Target, a DUF3006 domain-containing protein from Oceanobacillus iheyensis: MKGIIDRFEKDFAVILVEEQQKEYVLQKSNLPTGCTINSVVQIDERNGQLHVTLDYQQKKQLQDKATALRKALLNKKNPSKLKRKK

Starting binder, a 125-residue nanobody: QVQLQESGGGLVQAGGSLRLSCAASGRTSSIVLMGWFRKAPGKEREFVAAILFPDDRIYYADSVKGRFAFSRDNAKNTVYLQMNSLKPEDTAVYYCVAAGYFGGQVKDASSYSYWGQGTQVTVSS

Here is the predicted structure of the unmutated complex.
């Protein structure tokens, strides 16, 4: 299930899960490296533990979208000048 | 894994007191919630008390509020339940419980993944 890091309280993190209309509290040390407030995470409950992973797909999608937009804008300004390949 | 060991149960006269202890061992750094449930013959498991570790917020069942006091040794993974003014209806097996995350339902047994073996408390009239 998908969650968002809402806040940190001392050694704990609070994650919001809209799908369940709940918040979850867990040890901050159980979060993957790079989690900050508003980070999107994937949450899996197994054996009484909450396993949290950072959702890198959303970050990659935004980066790919920005790259595609930059290329499209460059093509409009100089349409005959493009198409060198890497 | 977390293991929980209760102690301090026994037989006491109505109006008396007992102190329950629960020690956690194993992967204890993951614990965010510890508490107590009880099971009396012919009844379902009943929430008694719990403590949320971030701010030591304590929750009590209405039936024990004012009579029971929950505390924790911050230097150890041990919690205590001081039971005063005991009544025959407090007779039950008391289970220490713990959770590695908290999802907002402290009084629901399904919120707790770790359970002790139980300790018997008998209050005679």
């Amino acid at each position: 299930m998908k969650g968002i890091i809402d806040r940190f309280e001392k050694d704990f993190a609070v994650i919001l899960v809209e799908e369940q209309q709940k918040e979850y509290v867990l040890q901050k040390s159980n979060l993957p490296t790079g989690c900050t407030i508003n980070s999107v995470v994937q949450i899996d409950e197994r054996n009484g533990q909450l396993h949290v992973t950072l959702d890198y797909q959303q970050k990659k999608q935004l980066q790919d979208k920005a790259t595609a937009l930059r290329k499209a804008l460059l093509n409009k300004k100089n349409p005959s000048k493009l198409k060198r390949k890497k | 894994q977390v293991q929980l060991q209760e102690s301090g149960g026994g037989l006491v006269q109505a109006g008396g007191s007992l102190r329950l202890s629960c020690a956690a061992s194993g992967r204890t750094s993951s614990i965010v919630l510890m508490g107590w449930f009880r099971k009396a013959p012919g009844k379902e498991r009943e929430f008694v008390a719990a403590i949320l570790f971030p701010d030591d917020r304590i929750y009590y069942a209405d039936s024990v509020k004012g009579r029971f006091a929950f505390s924790r040794d911050n230097a150890k993974n041990t919690v205590y339940l001081q039971m005063n003014s005991l009544k025959p209806e407090d007779t039950a097996v008391y289970y220490c419980v713990a959770a590695g995350y908290f999802g907002g339902q402290v009084k629901d047994a399904s919120s707790y993944s770790y359970w002790g073996q139980g300790t018997q408390v008998t209050v005679s009239s």

The site lies mainly on target strands carrying E9, F12, V14, K22 to Q27, E45, Q49 and L50, with G48 in a loop and N30 in a helix. Numbering runs sequentially along each chain, without an antibody scheme. All structures and binding effects here are computed predictions, not measurements.

At the start, the binder's CDR1 lies along target Q27, CDR2 meets target F12, and CDR3 reaches across target Y24, V25 and the E45 to L50 turn. Each candidate changes the template, the best binder so far.

## Candidate 1: F53Y + P54I

The takeaway for F53Y + P54I is that predicted binding improves greatly. In CDR2, F53 only grazes target F12, while Y53 rests against it. P54 meets F12 alone, while I54 also reaches target E9 and V25. Fuller coverage of this largely nonpolar patch probably helps, though the two contributions cannot be separated. Both changes enter the template.

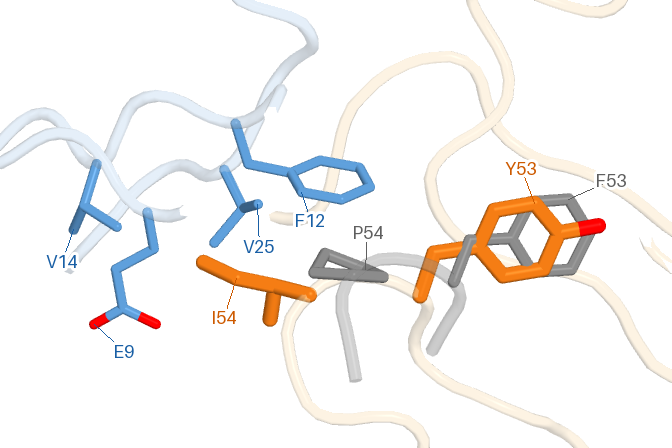
F53Y + P54I near target E9, F12, V14 and V25, with old side chains gray, new ones orange and target residues blue. Here and below, any dashes link polar atoms that lie close in one sampled model; the text counts only contacts that most of the models share.

## Candidate 2: S30N + V32I

Per the model, binding after S30N + V32I moves downward from the template. In CDR1, asparagine at 30 skims target Q27 and N30 just as serine does. I32 keeps valine's contacts with target F12 and L26 and adds V25. The contacts do not explain the loss, and neither change is kept.

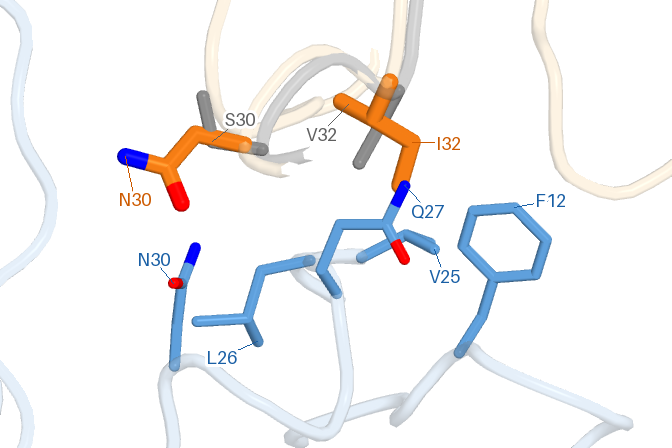
S30N + V32I near target F12, V25, L26, Q27 and N30.

## Candidate 3: V32S

The model says V32S weakens the interface. Serine gains a hydrogen bond to the backbone of target Q27 but gives up valine's contacts with target F12 and L26. The polar bond apparently cannot replace that hydrophobic packing, so V32 stays.

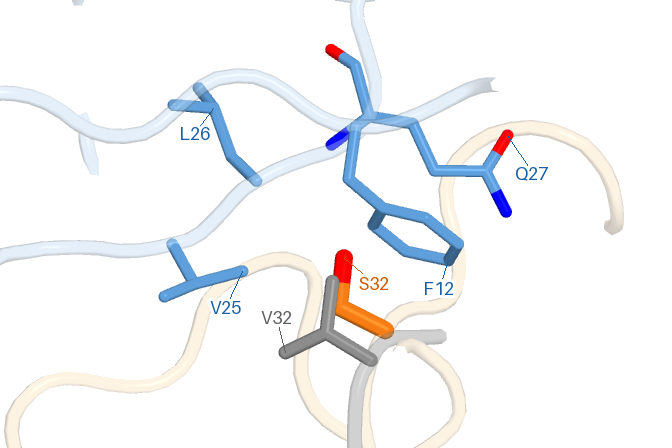
V32S beside target F12, V25, L26 and Q27.

## Candidate 4: S30H + G104E

With S30H + G104E in place, predicted binding falls. Binder H30 remains at the fringe of target Q27 and N30. In CDR3, G104 just brushes target E23, and glutamate puts a negative charge close to that acid. Repulsion is a plausible cause, although histidine may contribute. Both changes are dropped.

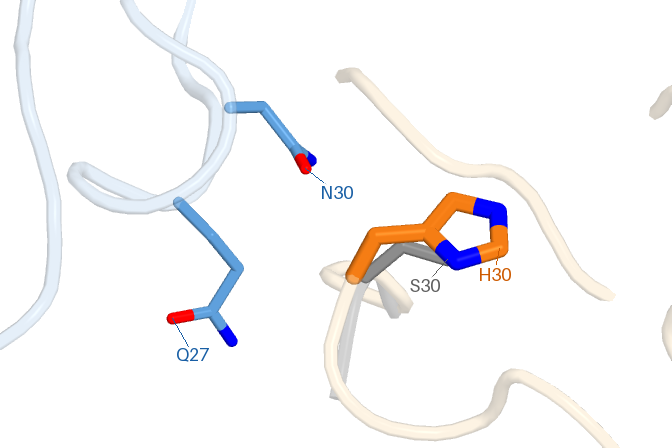
S30H beside target Q27 and N30.

## Candidate 5: S30D

In summary, S30D is predicted to be neutral. Aspartate turns serine's glancing contact into a hydrogen bond with target N30. At the edge of the site, such a bond may be worth little more than the bonds to water it replaces. The template keeps S30.

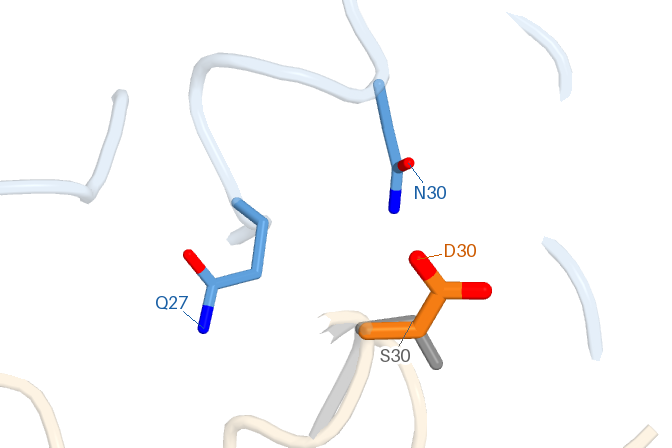
S30D beside target Q27 and N30.

## Candidate 6: G103S + S113A

In the G103S + S113A variant, modelled recognition of the target is better. In CDR3, the backbone hydrogen bond from G103 to target K22 gives way to contact between S103 and target Y24. A113 sits against target G48, as serine does. The new contact or a less flexible loop could be responsible, but neither change is isolated. Both carry forward.

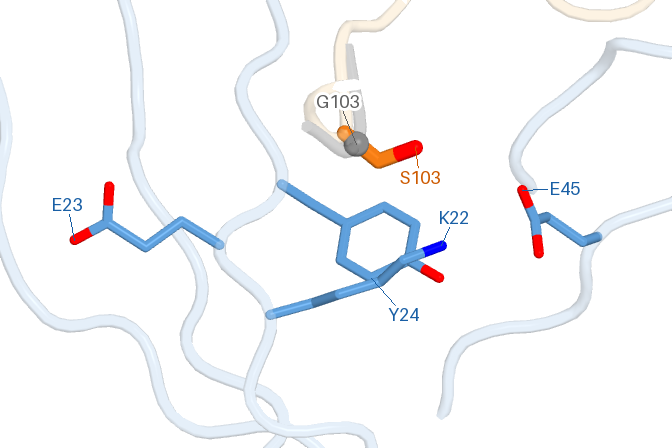
G103S near target K22, E23, Y24 and E45.

## Candidate 7: Y53S + Y101E

For Y53S + Y101E, the takeaway is a sharp deterioration in predicted binding. In the template, Y53 covers target F12, while Y101 in CDR3 nestles among target Y24, E45, G48, Q49 and L50 and hydrogen-bonds to E45. The candidate cannot be placed reliably, so its contacts are unknown. Losing both rings, and perhaps bringing an acid near E45, could explain this. The tyrosines stay.

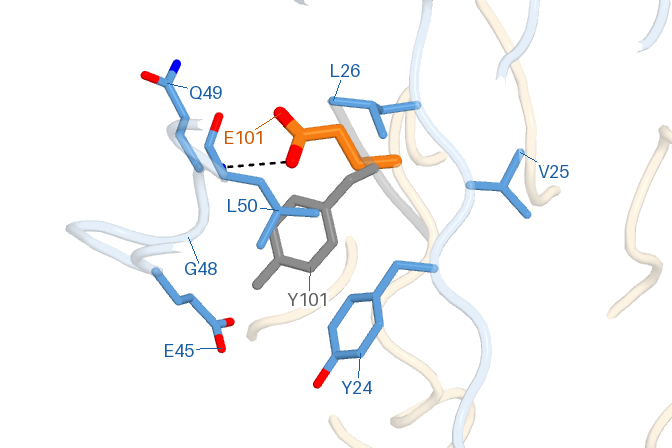
Y101E with target Y24, E45, G48, Q49 and L50.

## Candidate 8: V32I + S103G

Computed binding after V32I + S103G moves far below the template. I32 again adds target V25 to its contacts, while G103 leaves target Y24 and recovers the backbone bond to target K22. The result fits a preference for serine at 103, but V32I also appears in the predicted loss of candidate 2, so either could be responsible. Neither is adopted.

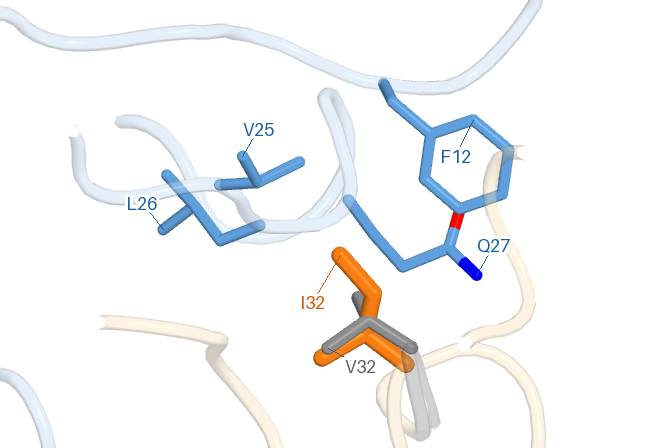
V32I beside target F12, V25, L26 and Q27.

## Candidate 9: I31L + Y101I

According to the model, I31L + Y101I greatly weakens the interface. L31 preserves the CDR1 backbone bond to target Q27. I101 still meets target Y24 and L50 but loses E45, G48 and Q49. Binder S29 also loses its bond to target Q27, and Y114 replaces A113 against target G48, bonding to its backbone. Isoleucine seems to supply only part of tyrosine's fit, though I31L may matter too. The template stands.

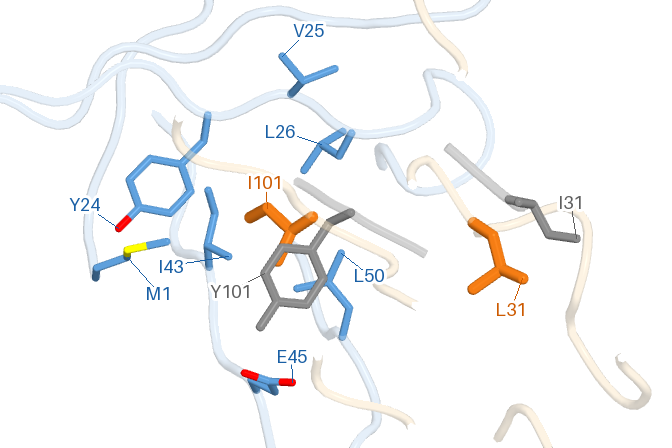
I31L + Y101I with target Y24, V25, L26, E45 and L50.

## Candidate 10: I54Y

With I54Y in place, predicted binding stays about level. Tyrosine keeps isoleucine's contacts with target E9, F12 and V25, reaches V14 and hydrogen-bonds to E9. There appears to be room for a ring, but the added contacts bring no clear benefit. I54 remains.

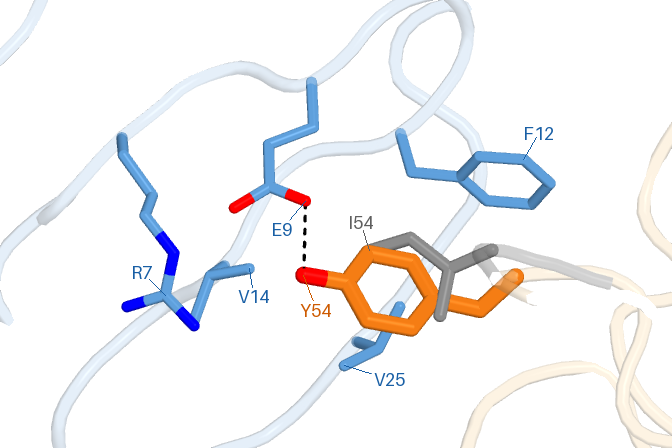
I54Y among target R7, E9, F12, V14 and V25.

## Candidate 11: I31Y + Y101H

The prediction for I31Y + Y101H is a major setback. Y31 maintains the backbone bond to target Q27. H101 retains the hydrogen bond to target E45 and tyrosine's other neighbours except G48, while binder V32 gains target V25. So much survives that the contacts hardly explain the size of the drop. The smaller ring at 101 or the added bulk at 31 may fit poorly, and both are discarded.

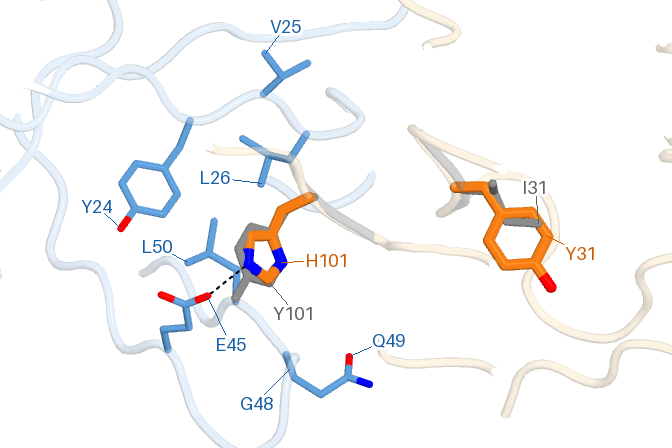
I31Y + Y101H with target Y24, E45, G48, Q49 and L50.

## Candidate 12: Y114L

In the Y114L variant, predicted recognition is poorer. This CDR3 tyrosine hydrogen-bonds to target Q49 in the starting design but only brushes it in the template, and leucine makes no lasting contact. That small difference suggests an indirect role for the ring, perhaps in supporting the loop. Y114 is retained.

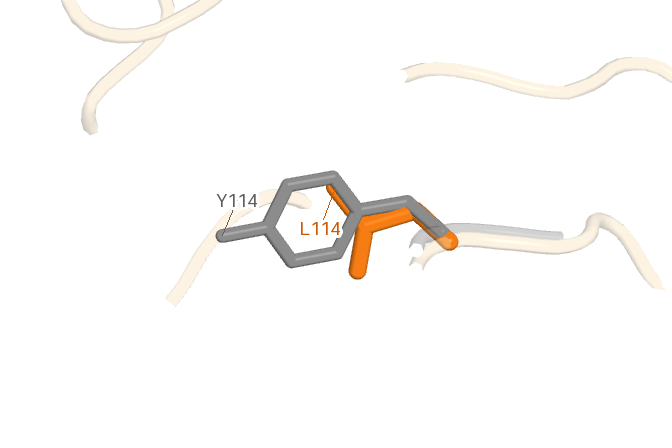
Y114L, with the old binder laid onto the new pose and no target residue near enough to draw.

## Candidate 13: I54H + Y101L

The takeaway for I54H + Y101L is that computed binding deteriorates severely. The changes remove I54 from target E9, F12 and V25, and Y101 from its place between target Y24 and the E45 to L50 turn. No dependable arrangement of the complex emerges. Leucine lacks tyrosine's ring and hydroxyl, and histidine is more polar than isoleucine, so either region could suffer. The template is unchanged.

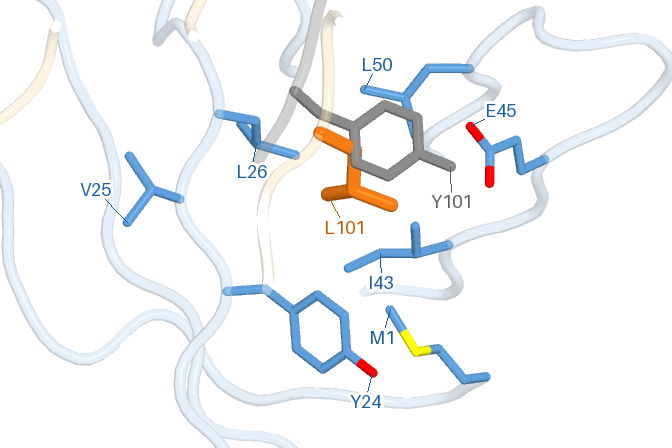
Y101L with target Y24, V25, L26, E45 and L50.

## Candidate 14: R27G

Per the model, binding after R27G moves neither clearly up nor down. This CDR1 arginine only skims target N30, and glycine has no persistent contact. The long charged side chain seems to contribute little in this template, but with no gain from removing it, R27 stays.

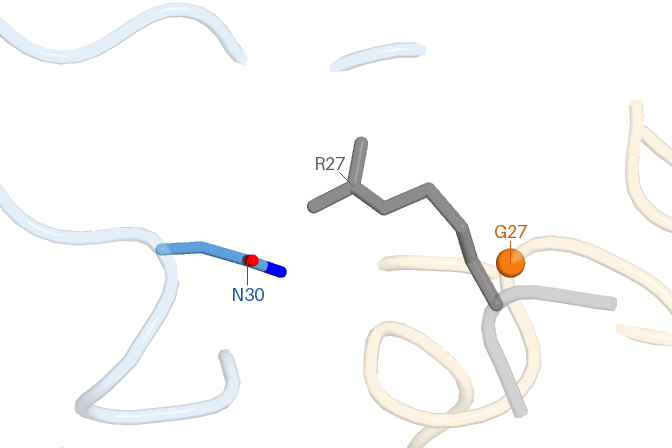
R27G near target N30.

## Candidate 15: F102N + Y114E

The model says F102N + Y114E weakens the interface. In CDR3, N102 keeps the backbone-to-backbone hydrogen bond with target V25 but loses phenylalanine's packing against that valine. E114 loses the light touch on target Q49. The lost hydrophobic contact may matter, but replacing Y114 alone already lowers predicted binding. Neither change carries forward.

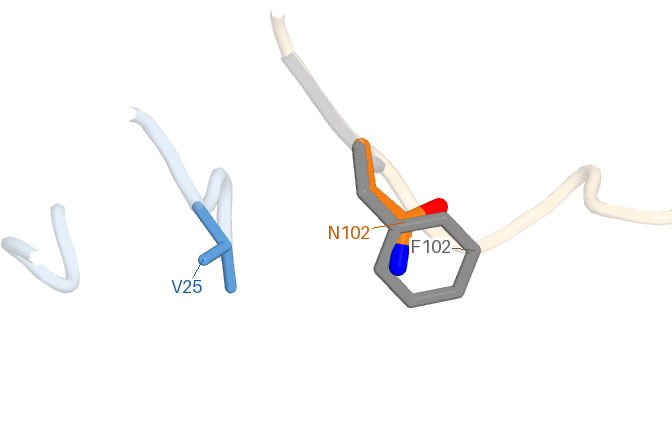
F102N beside target V25.

## Candidate 16: S29G

With S29G in place, modelled binding holds roughly steady. The CDR1 backbone bond to target Q27 fades to light contact with Q27 and the target's own S29. Elsewhere, binder D56 gains a salt bridge to target K10, which may offset the loss. The template keeps its serine.

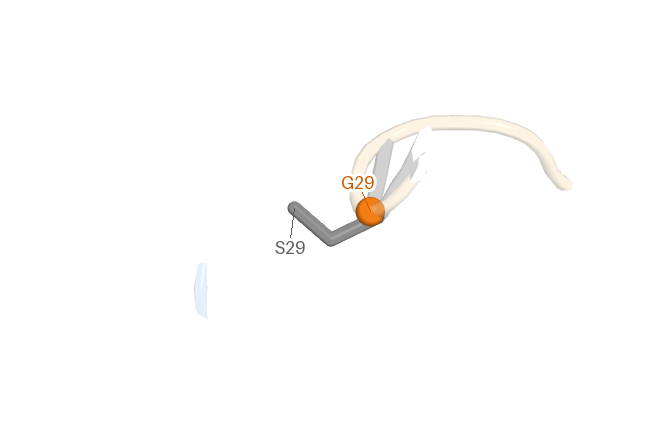
S29G, with the old binder laid onto the new pose and no target residue close enough to show.

## Candidate 17: Y101S + F102I

Y101S + F102I amounts to a large predicted setback. It removes the adjacent CDR3 rings that meet target Y24, V25 and the E45 to L50 turn, and the model cannot settle on a placement. Serine is probably too short to span tyrosine's contacts, while the effect of I102 remains unresolved. Both rings stay.

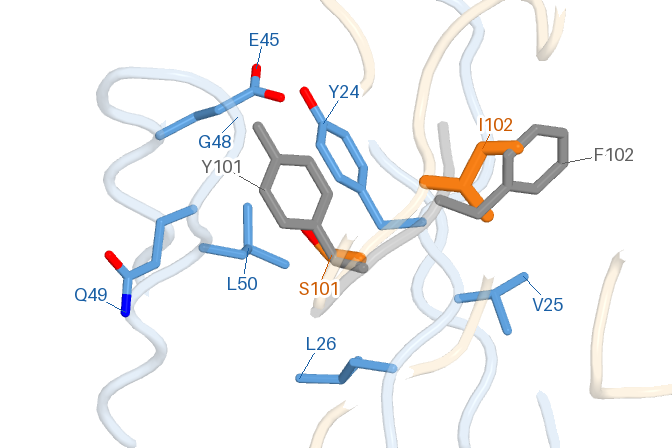
Y101S + F102I with target Y24, V25, E45, Q49 and L50.

## Candidate 18: Y101T

In the Y101T variant, predicted recognition is far poorer. Threonine touches target Q49 and L50 and hydrogen-bonds to the backbone of target V25, and the backbones of binder T101 and G100 both bond to target G48. Target Y24 and E45, however, are lost. This lone change shows that Y101 matters in the model, probably through a combination of ring size and hydroxyl reach that these new bonds cannot replace. Y101 stays.

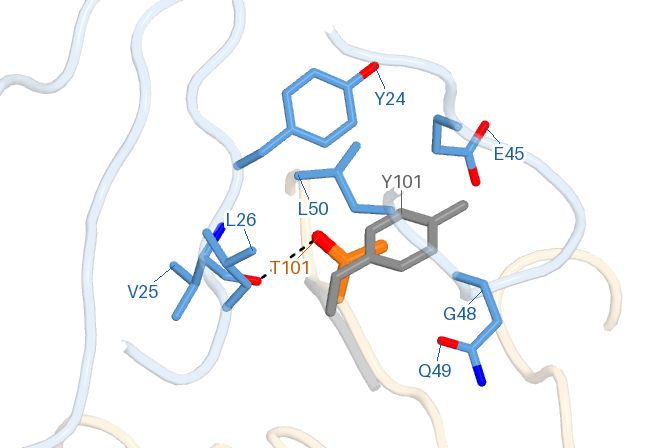
Y101T among target Y24, V25, E45, G48, Q49 and L50.

## Candidate 19: G100F

The takeaway for G100F is that predicted binding improves. In CDR3, glycine only grazes target L26, whereas phenylalanine lies against target Q49. Binder S30 also gains a hydrogen bond to target N30. The ring probably helps by covering more of the glutamine, right beside Y101. G100F enters the template.

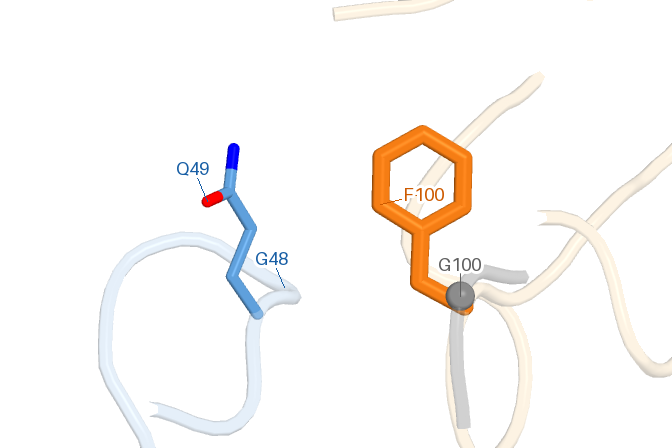
G100F beside target G48 and Q49.

## The resulting design

Candidate 19 is the best overall, carrying F53Y + P54I + G100F + G103S + S113A. Its predicted binding is far better than that of the start, with moderate confidence in the modelled interface.

Final sequence: QVQLQESGGGLVQAGGSLRLSCAASGRTSSIVLMGWFRKAPGKEREFVAAILYIDDRIYYADSVKGRFAFSRDNAKNTVYLQMNSLKPEDTAVYYCVAAFYFSGQVKDASSYAYWGQGTQVTVSS

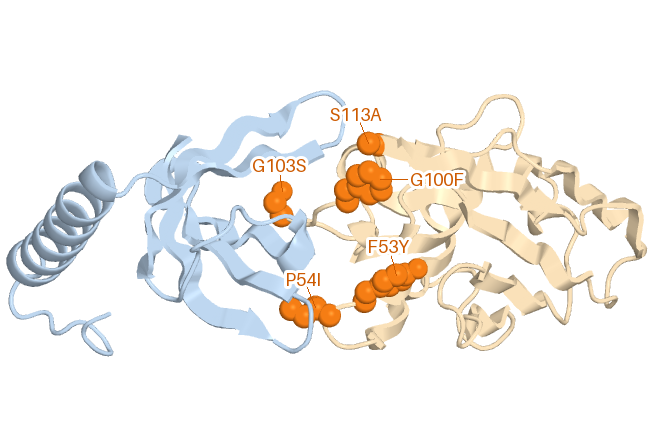
The whole final complex, with the target pale blue, the binder pale orange and side chains that differ from the start as orange spheres.

## What this target wants

The predictions favor an aromatic stretch in the binder's CDR3. Y101 is central, lying between target Y24 and the E45 to L50 turn and hydrogen-bonding to E45. Every candidate replacing it fares far worse, although only threonine is tested alone. Beside it, F100 covers target Q49, and F102 meets target V25 through both ring and backbone. S103 and A113 are favored as a pair, and Y114 is preferred despite little direct contact.

Around target F12, the predictions favor nonpolar coverage from binder V32, Y53 and I54, with tyrosine about as good at 54. In CDR1, the backbones of S29 and I31 hold target Q27, while R27G, S29G and S30D are each tolerated.

The predictions argue against replacing Y101, putting serine at 32 or putting leucine at 114. Less certainly, they disfavor isoleucine at 32 and an acid at 104 near target E23. Extra hydrogen bonds alone bring no clear predicted gain here, especially when they come at the expense of packing.